Biochemist: Which surface does this minibinder cover on its target, the HAD hydrolase-like protein from Vallitalea?

Structural biologist: It covers a mostly helical face with an adjoining strand and loops, where hydrophobic side chains lie among charged ones. The binder's 65 residues form three helices, and the second and third meet the target. Every structure and binding effect we discuss is predicted, and none is measured.

Biochemist: Here is the target sequence: MINNIIFDFDGTLVDTSEGIIKSMHYAFDKLNIPRVTDQEIRGVIGPPLPRMLEILLKTNDDELVLKCTNYFRERYSNDGLRELEMYPGVSETLINLYEEDINLYIVTSKPHMFVIDITEKLQMINYFKDISGIMINGKDLNKANRIERLVNKHELIKEETIMVGDRCEDIIAAKHNDIKCIGVNYGYGKNKDLLEEGACLTINSLKDILNYIRVSN

And the starting binder: GLSLEEKIELIRALWEEHKRTGSEEVFQAALAVVKQVWGSGNYEFTVKADEIFHEATELYFALRQ

The predicted pose of the binder on its target:
């Protein structure tokens, strides 16, 4: 029986790539750094922004990464928060899960303020019992630890809980918590074999989770 | 316009009002000011706004249980 679902956000519930790509362009332009391709940016969406920048810039220069992060967040908070699209079937799926009394949660590497603003604007915040985004002070970025705290806070039964995500980071974090993870094929991590990484299954649309829940319950 | 420091104090005041009233309008006003601080590009003040907002929303979800 599955009673609890923990979702990633970017690449799982909402396609946030437009806002991220445009804010990355802005930040690179401000620092006179040559732009990278949209596909390169899309391919690294998942970890916290500083890690994305380390990968894209091929650097461990903390000062450069911080400057780039600040320009990115400036543009994202002003404009990028509206440059998004909910994946097909997500709204209907969340409503159906909520009406079936499934407890819904978000754990994301996206800054907390951003995920709260977006979920409120998209009128989905009230379907969730809790939403956990990162703090931008650089503390508490480990997704497995943040899932563990959410599990403890809400006293979730791990055998009744699944994680849903689009990247290996989600699968790894779920595994550390002894929670099954369903991979979605439509997100930013689609160049990886999610089953090989340890997902218990993969789905091509979020609404397919309803069949999984109904068979398991 | 308000300075960044004045915006931080406004966020605190709006959060206290939201705790007392539960007002959705007050929540949206606080969120709007937080976004203005983030939009300034000033890291120090953005971190302050982030910490205040994170604490407020943790309480918000806890009270909805």

Each trial changes the binder and is compared with the template, the best design so far. What does p.Ser3Thr do?

Structural biologist: Ser3 sits in a loop with no steady target contact, and the substitution is expected to be neutral. Threonine makes no lasting contact either, so the template stays.

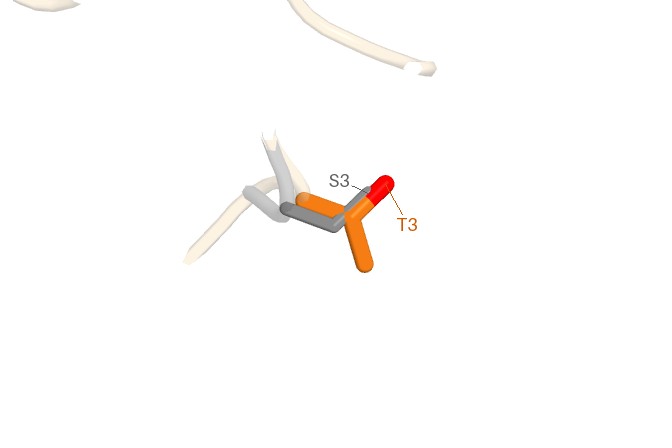
Close-up of p.Ser3Thr, with the old side chain gray and the new orange; target residues, blue in other close-ups, are too distant to draw. Throughout, dashed lines are the polar contacts of just the one model drawn; a bond that most other predictions lack is treated as absent in the text.

Biochemist: What about p.Glu24Asp with p.Phe61Glu?

Structural biologist: Glu24, on helix 2, lies near the target's like-charged Glu120. Phe61, on helix 3, rests against target Ile116, Ile125, Asp130 and Ile131. The pair is expected to hurt badly. Asp24 has no steady partner, while Glu61 loses the ring's packing and approaches target Asp130. An acid probably suits that largely hydrophobic patch poorly, though the two effects aren't separated.

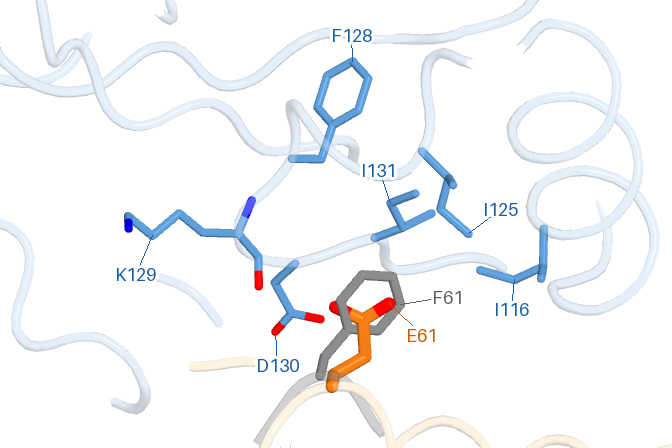
The p.Phe61Glu site with target Ile116, Ile125, Asp130 and Ile131.

Biochemist: And p.Lys35Arg with p.Phe61His?

Structural biologist: Lys35, on helix 2, touches target Leu81 and Met113 and forms a salt bridge with Asp117; Phe61 covers the isoleucine patch. These substitutions are expected to hurt. Arginine preserves lysine's contacts, but histidine only grazes target Lys129, so lost packing at position 61 is the likelier cause.

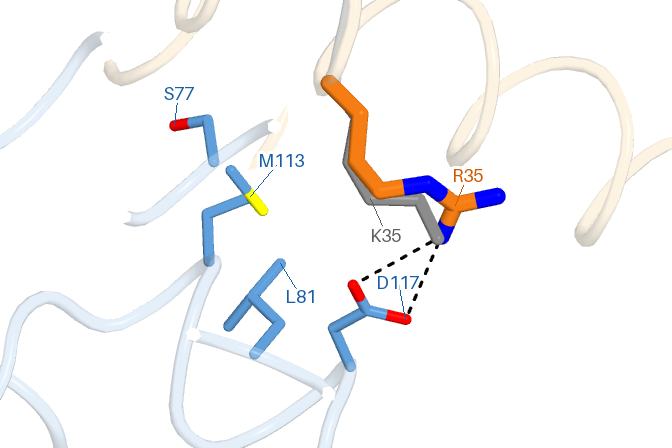
View of p.Lys35Arg beside target Leu81, Met113 and Asp117.

Biochemist: How does p.Phe53Tyr fare?

Structural biologist: Phe53, on helix 3, lies against target His112, Met113 and Ile116. Adding the hydroxyl is expected to hurt. Tyrosine keeps the latter two contacts but loses the histidine, and helix 2 sheds some packing, suggesting that the polar group fits poorly here.

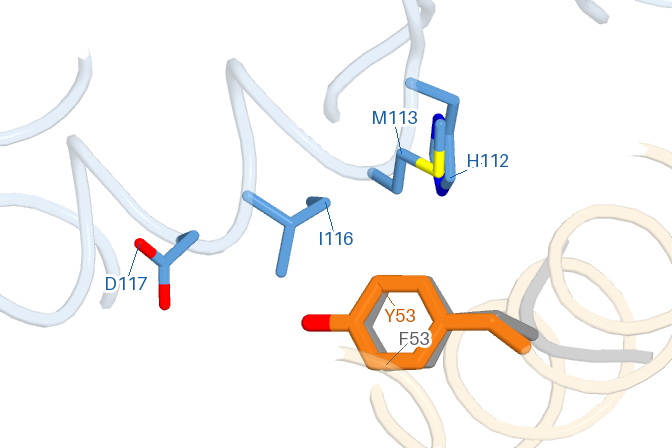
Target His112, Met113 and Ile116 around p.Phe53Tyr.

Biochemist: What happens with p.Lys35Asp?

Structural biologist: This replaces the lysine that bridges to target Asp117, and it is expected to hurt. The short aspartate loses both packing and salt bridge, and probably repels that same target acid.

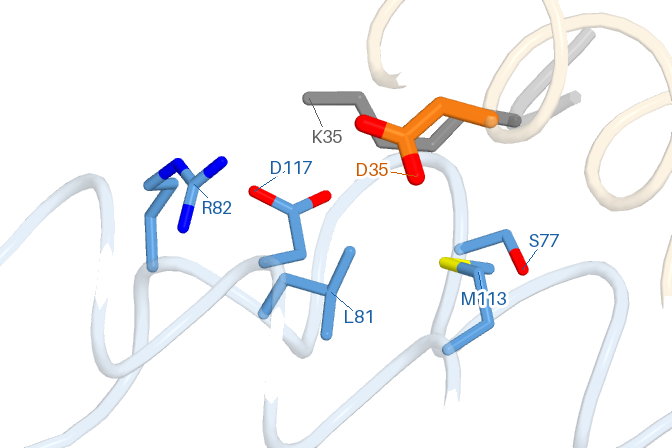
The p.Lys35Asp site with target Leu81, Arg82, Met113 and Asp117.

Biochemist: And p.Tyr60Ser together with p.Phe61Lys?

Structural biologist: Tyr60 only brushes target Asn126, while neighbouring Phe61 sits on the isoleucines. The combination is expected to hurt. Ser60 has no steady contact and Lys61 scarcely reaches target Asp130. A new salt bridge between binder Glu58 and target Lys153 apparently cannot offset the lost packing and binder Arg64's lost hydrogen bonds to the target backbone.

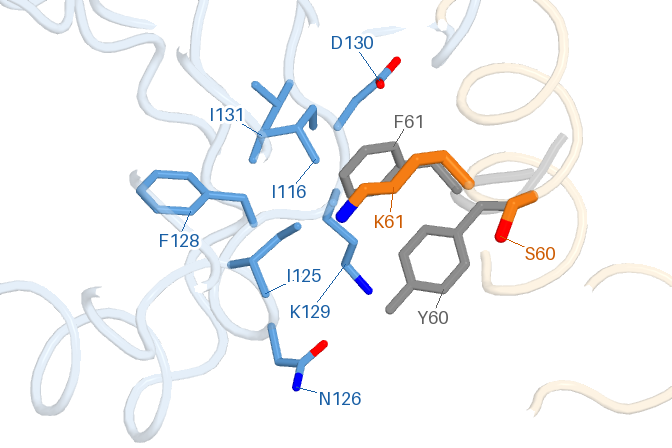
View of p.Tyr60Ser and p.Phe61Lys with target Ile116, Ile125, Asn126 and Asp130.

Biochemist: What of p.Gln36Glu with p.Trp38Phe?

Structural biologist: Both are on helix 2. Gln36 has no steady partner, whereas Trp38 touches target Arg73, Pro111, Met113, Phe114 and Ile136. This pair is expected to help, and both enter the template. Phe38 keeps the last three contacts, and its backbone hydrogen-bonds to target Ser77; Glu36 stays unengaged. The smaller ring may settle more comfortably, but neither substitution can take sole credit.

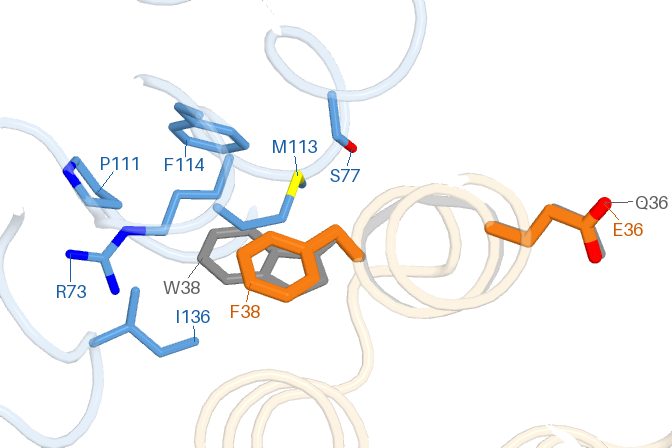
View of p.Trp38Phe and p.Gln36Glu with target Ser77, Met113, Phe114 and Ile136.

Biochemist: How about p.Phe38Asp with p.Phe61Gly?

Structural biologist: Phe38 lies on target Met113, Phe114 and Ile136, and Phe61 on its isoleucine patch. Removing both rings is expected to hurt greatly. Asp38 hydrogen-bonds to target Ser77 and retains some packing but loses target Ile136, while Gly61 makes no steady contact. Stripping hydrophobic surface from two sites is the likely cost.

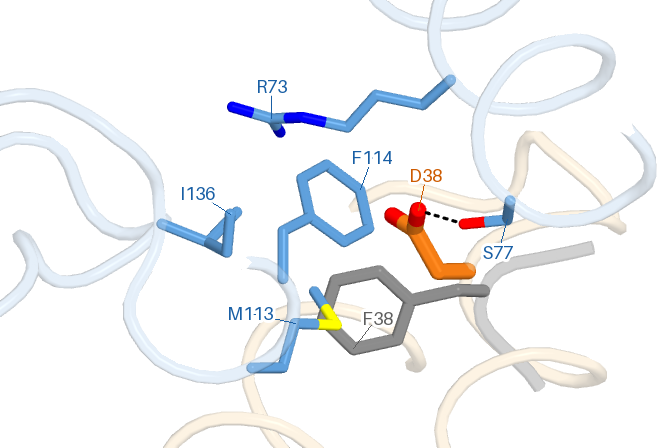
Target Arg73, Ser77, Met113 and Phe114 around p.Phe38Asp.

Biochemist: And p.Tyr43Thr with p.Phe61Leu?

Structural biologist: Tyr43, early in helix 3, leans on target Leu66 and Asn70, far from Phe61's isoleucines. Together these are expected to hurt. Thr43 hydrogen-bonds to target Asn70 but gives up Leu66; Leu61 keeps the isoleucines but loses target Asp130. Both smaller side chains probably cover the surface less well.

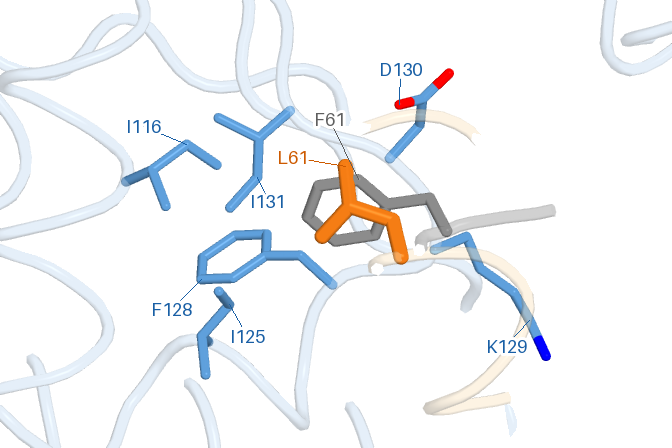
The p.Phe61Leu site with target Ile116, Ile125 and Ile131.

Biochemist: What do p.Leu31Ile and p.Asp50Val do?

Structural biologist: Leu31, on helix 2, contacts target Met113 and Asp117. Asp50, on helix 3, touches target Ile136 and hydrogen-bonds to its backbone. The pair is expected to hurt severely. No reliable binding arrangement emerges, so I can't describe new contacts. Valine's side chain cannot make that hydrogen bond, and both replacements are beta-branched, which might disturb the helices.

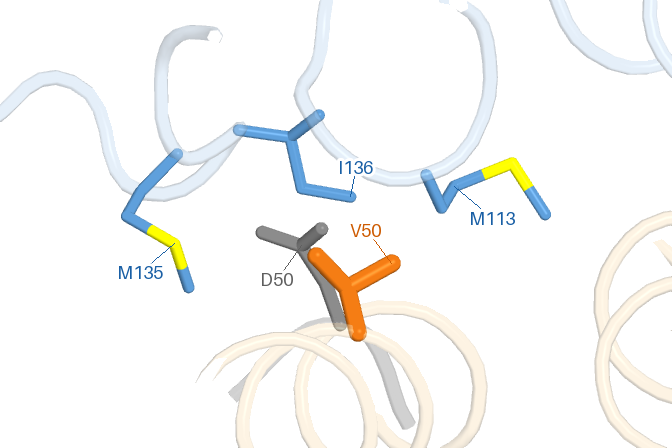
View of p.Asp50Val with target Met113, Met135 and Ile136.

Biochemist: What about p.Asp50Ala with p.Glu51Arg?

Structural biologist: Asp50 holds that backbone, while Glu51 just skims target Met135 and Asn137. Again, the change is expected to hurt a great deal. Ala50 still touches target Ile136 without the hydrogen bond, and Arg51 grazes target Met135. Both trials point toward the aspartate's bond, although neither isolates it.

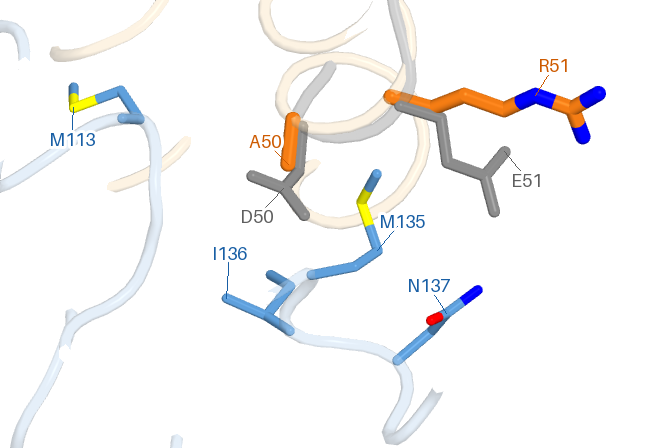
Target Met135, Ile136 and Asn137 beside p.Asp50Ala and p.Glu51Arg.

Biochemist: And p.His18Tyr with p.Phe45Tyr?

Structural biologist: Neither His18, on helix 1, nor Phe45, on helix 3, steadily contacts the target. The substitutions are expected to help and are carried forward. Neither tyrosine engages the target, and although binder Tyr43 gains contact with target Ile136, the contacts offer no clear explanation.

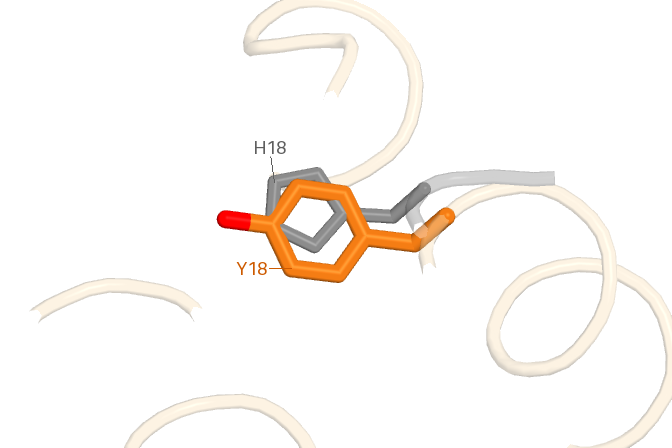
Close-up of p.His18Tyr, with no target residue near enough to draw.

Biochemist: What does p.Gly39Ala do?

Structural biologist: Gly39, on helix 2, hydrogen-bonds through its backbone to target Asn78. Little change is expected, and the template keeps glycine. Alanine trades that bond for glancing contacts with target Glu74, Ser77 and Asn78, so the bond seems dispensable.

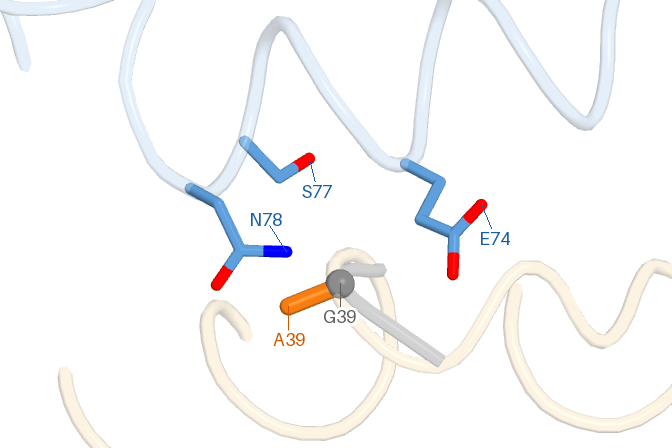
The p.Gly39Ala site with target Glu74, Ser77 and Asn78.

Biochemist: How do p.Ala30Leu and p.Phe38Lys fare?

Structural biologist: Ala30, on helix 2, lacks a steady target partner; Phe38 meets target Met113, Phe114 and Ile136. This combination is expected to hurt. Leu30 stays off the target. Lys38 gains a salt bridge to target Asp117 but loses Ile136, and other helix 2 contacts rearrange. Charge seems a poor replacement for the ring.

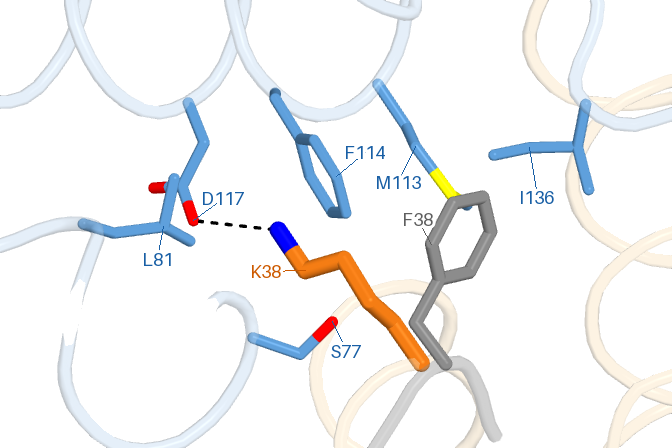
Target Met113, Phe114, Asp117 and Ile136 around p.Phe38Lys.

Biochemist: And p.Ala30Leu alone?

Structural biologist: Replacing only that noncontacting alanine is expected to help, so Leu30 joins the template. This implicates Lys38 in the previous trial. Leucine still makes no steady target contact; it might support the binder's fold, but the interface doesn't explain the gain.

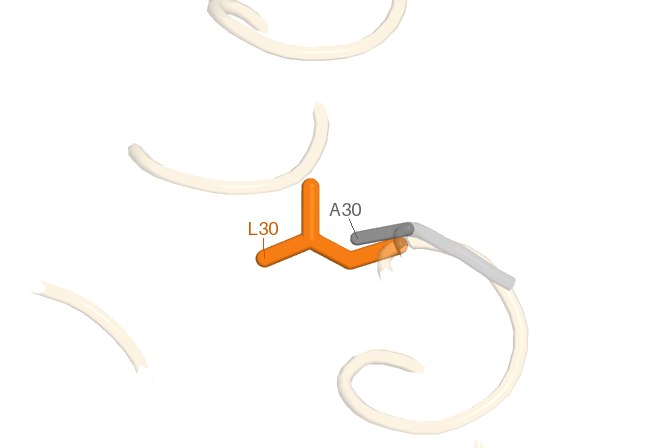
Close-up of p.Ala30Leu, with no target residue within drawing range.

Biochemist: What about p.Glu24Met with p.Arg64Lys?

Structural biologist: Glu24 sits near target Glu120, and Arg64, ending helix 3, touches target Asn126 and hydrogen-bonds to its backbone. The expected effect is neutral, so neither is kept. Met24 removes the like-charge pairing and grazes the glutamate, while Lys64 bonds instead to the backbone of target Ile125 and Phe128. The effects may be small, or may cancel.

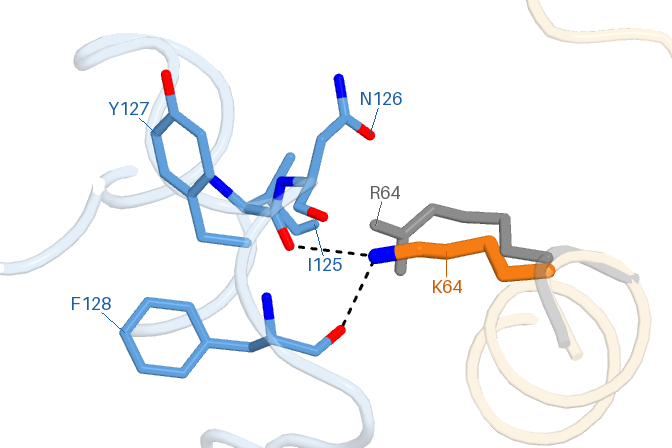
View of p.Arg64Lys with target Ile125, Asn126 and Phe128.

Biochemist: What happens with p.Tyr60Met?

Structural biologist: In this template, Tyr60 rests against target Ile125. The substitution is expected neither to help nor to hurt, and tyrosine stays. Methionine only brushes that isoleucine, suggesting the contact contributes little.

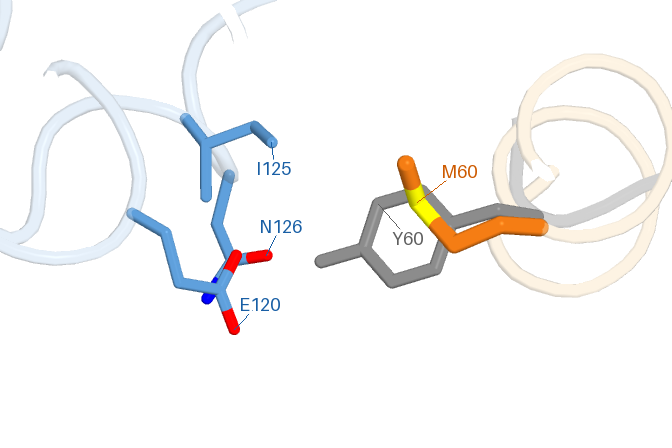
Target Glu120, Ile125 and Asn126 beside p.Tyr60Met.

Biochemist: And p.Glu51Arg with p.Glu58Ala?

Structural biologist: On helix 3, Glu51 skims target Met135 and Asn137, and Glu58 skims target Lys153. No appreciable change is expected, and the template stands. Neither replacement holds a target contact. Since Arg51 is tolerated here, losing Asp50 probably explains the large penalty when those substitutions came together.

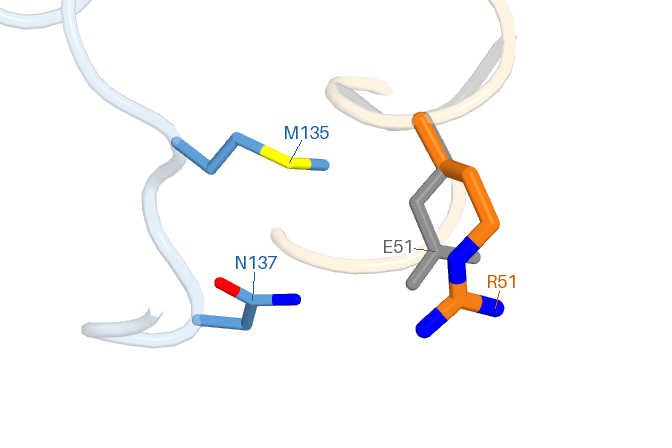
The p.Glu51Arg site with target Met135 and Asn137.

Biochemist: Which design is best overall?

Structural biologist: The one carrying p.His18Tyr, p.Ala30Leu, p.Gln36Glu, p.Trp38Phe and p.Phe45Tyr. Together they are expected to help greatly relative to the start, and the interface is predicted with confidence.

Its sequence is: GLSLEEKIELIRALWEEYKRTGSEEVFQALLAVVKEVFGSGNYEYTVKADEIFHEATELYFALRQ

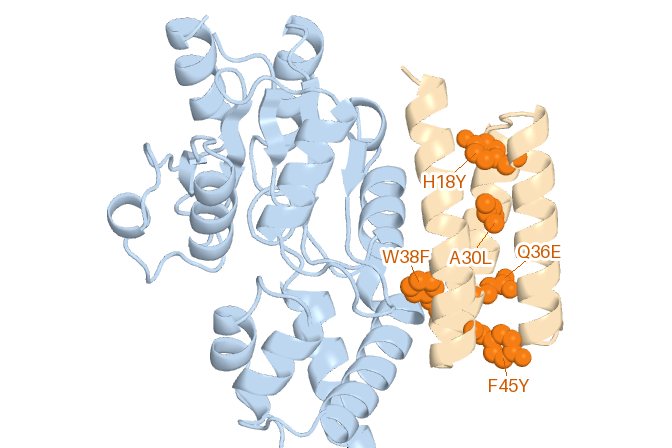
The whole final complex, with the target pale blue, the binder pale orange and side chains that differ from the start as orange spheres.

Biochemist: So what does this target want from a binder?

Structural biologist: The predictions favor phenylalanines at three binder positions: 38 against target Met113, Phe114 and Ile136; 53 against target His112, Met113 and Ile116; and 61 against target Ile116, Ile125 and Ile131. They also favor aspartate at 50, bonding to the backbone of target Ile136, and a long, positive side chain at 35, facing target Asp117. The evidence for 38, 50 and 61 comes from paired substitutions. Binder Leu31, Tyr43, His54 and Thr57 extend the modelled interface, though their individual contributions are untested.

Away from the interface, leucine at 30 and the tyrosine pair at 18 and 45 are favored, while peripheral positions 51, 58 and 60 appear tolerant. The predictions argue against charged or very small replacements for the rings at 38 and 61, a hydroxyl on the ring at 53, an acid at 35, and a nonpolar side chain at 50.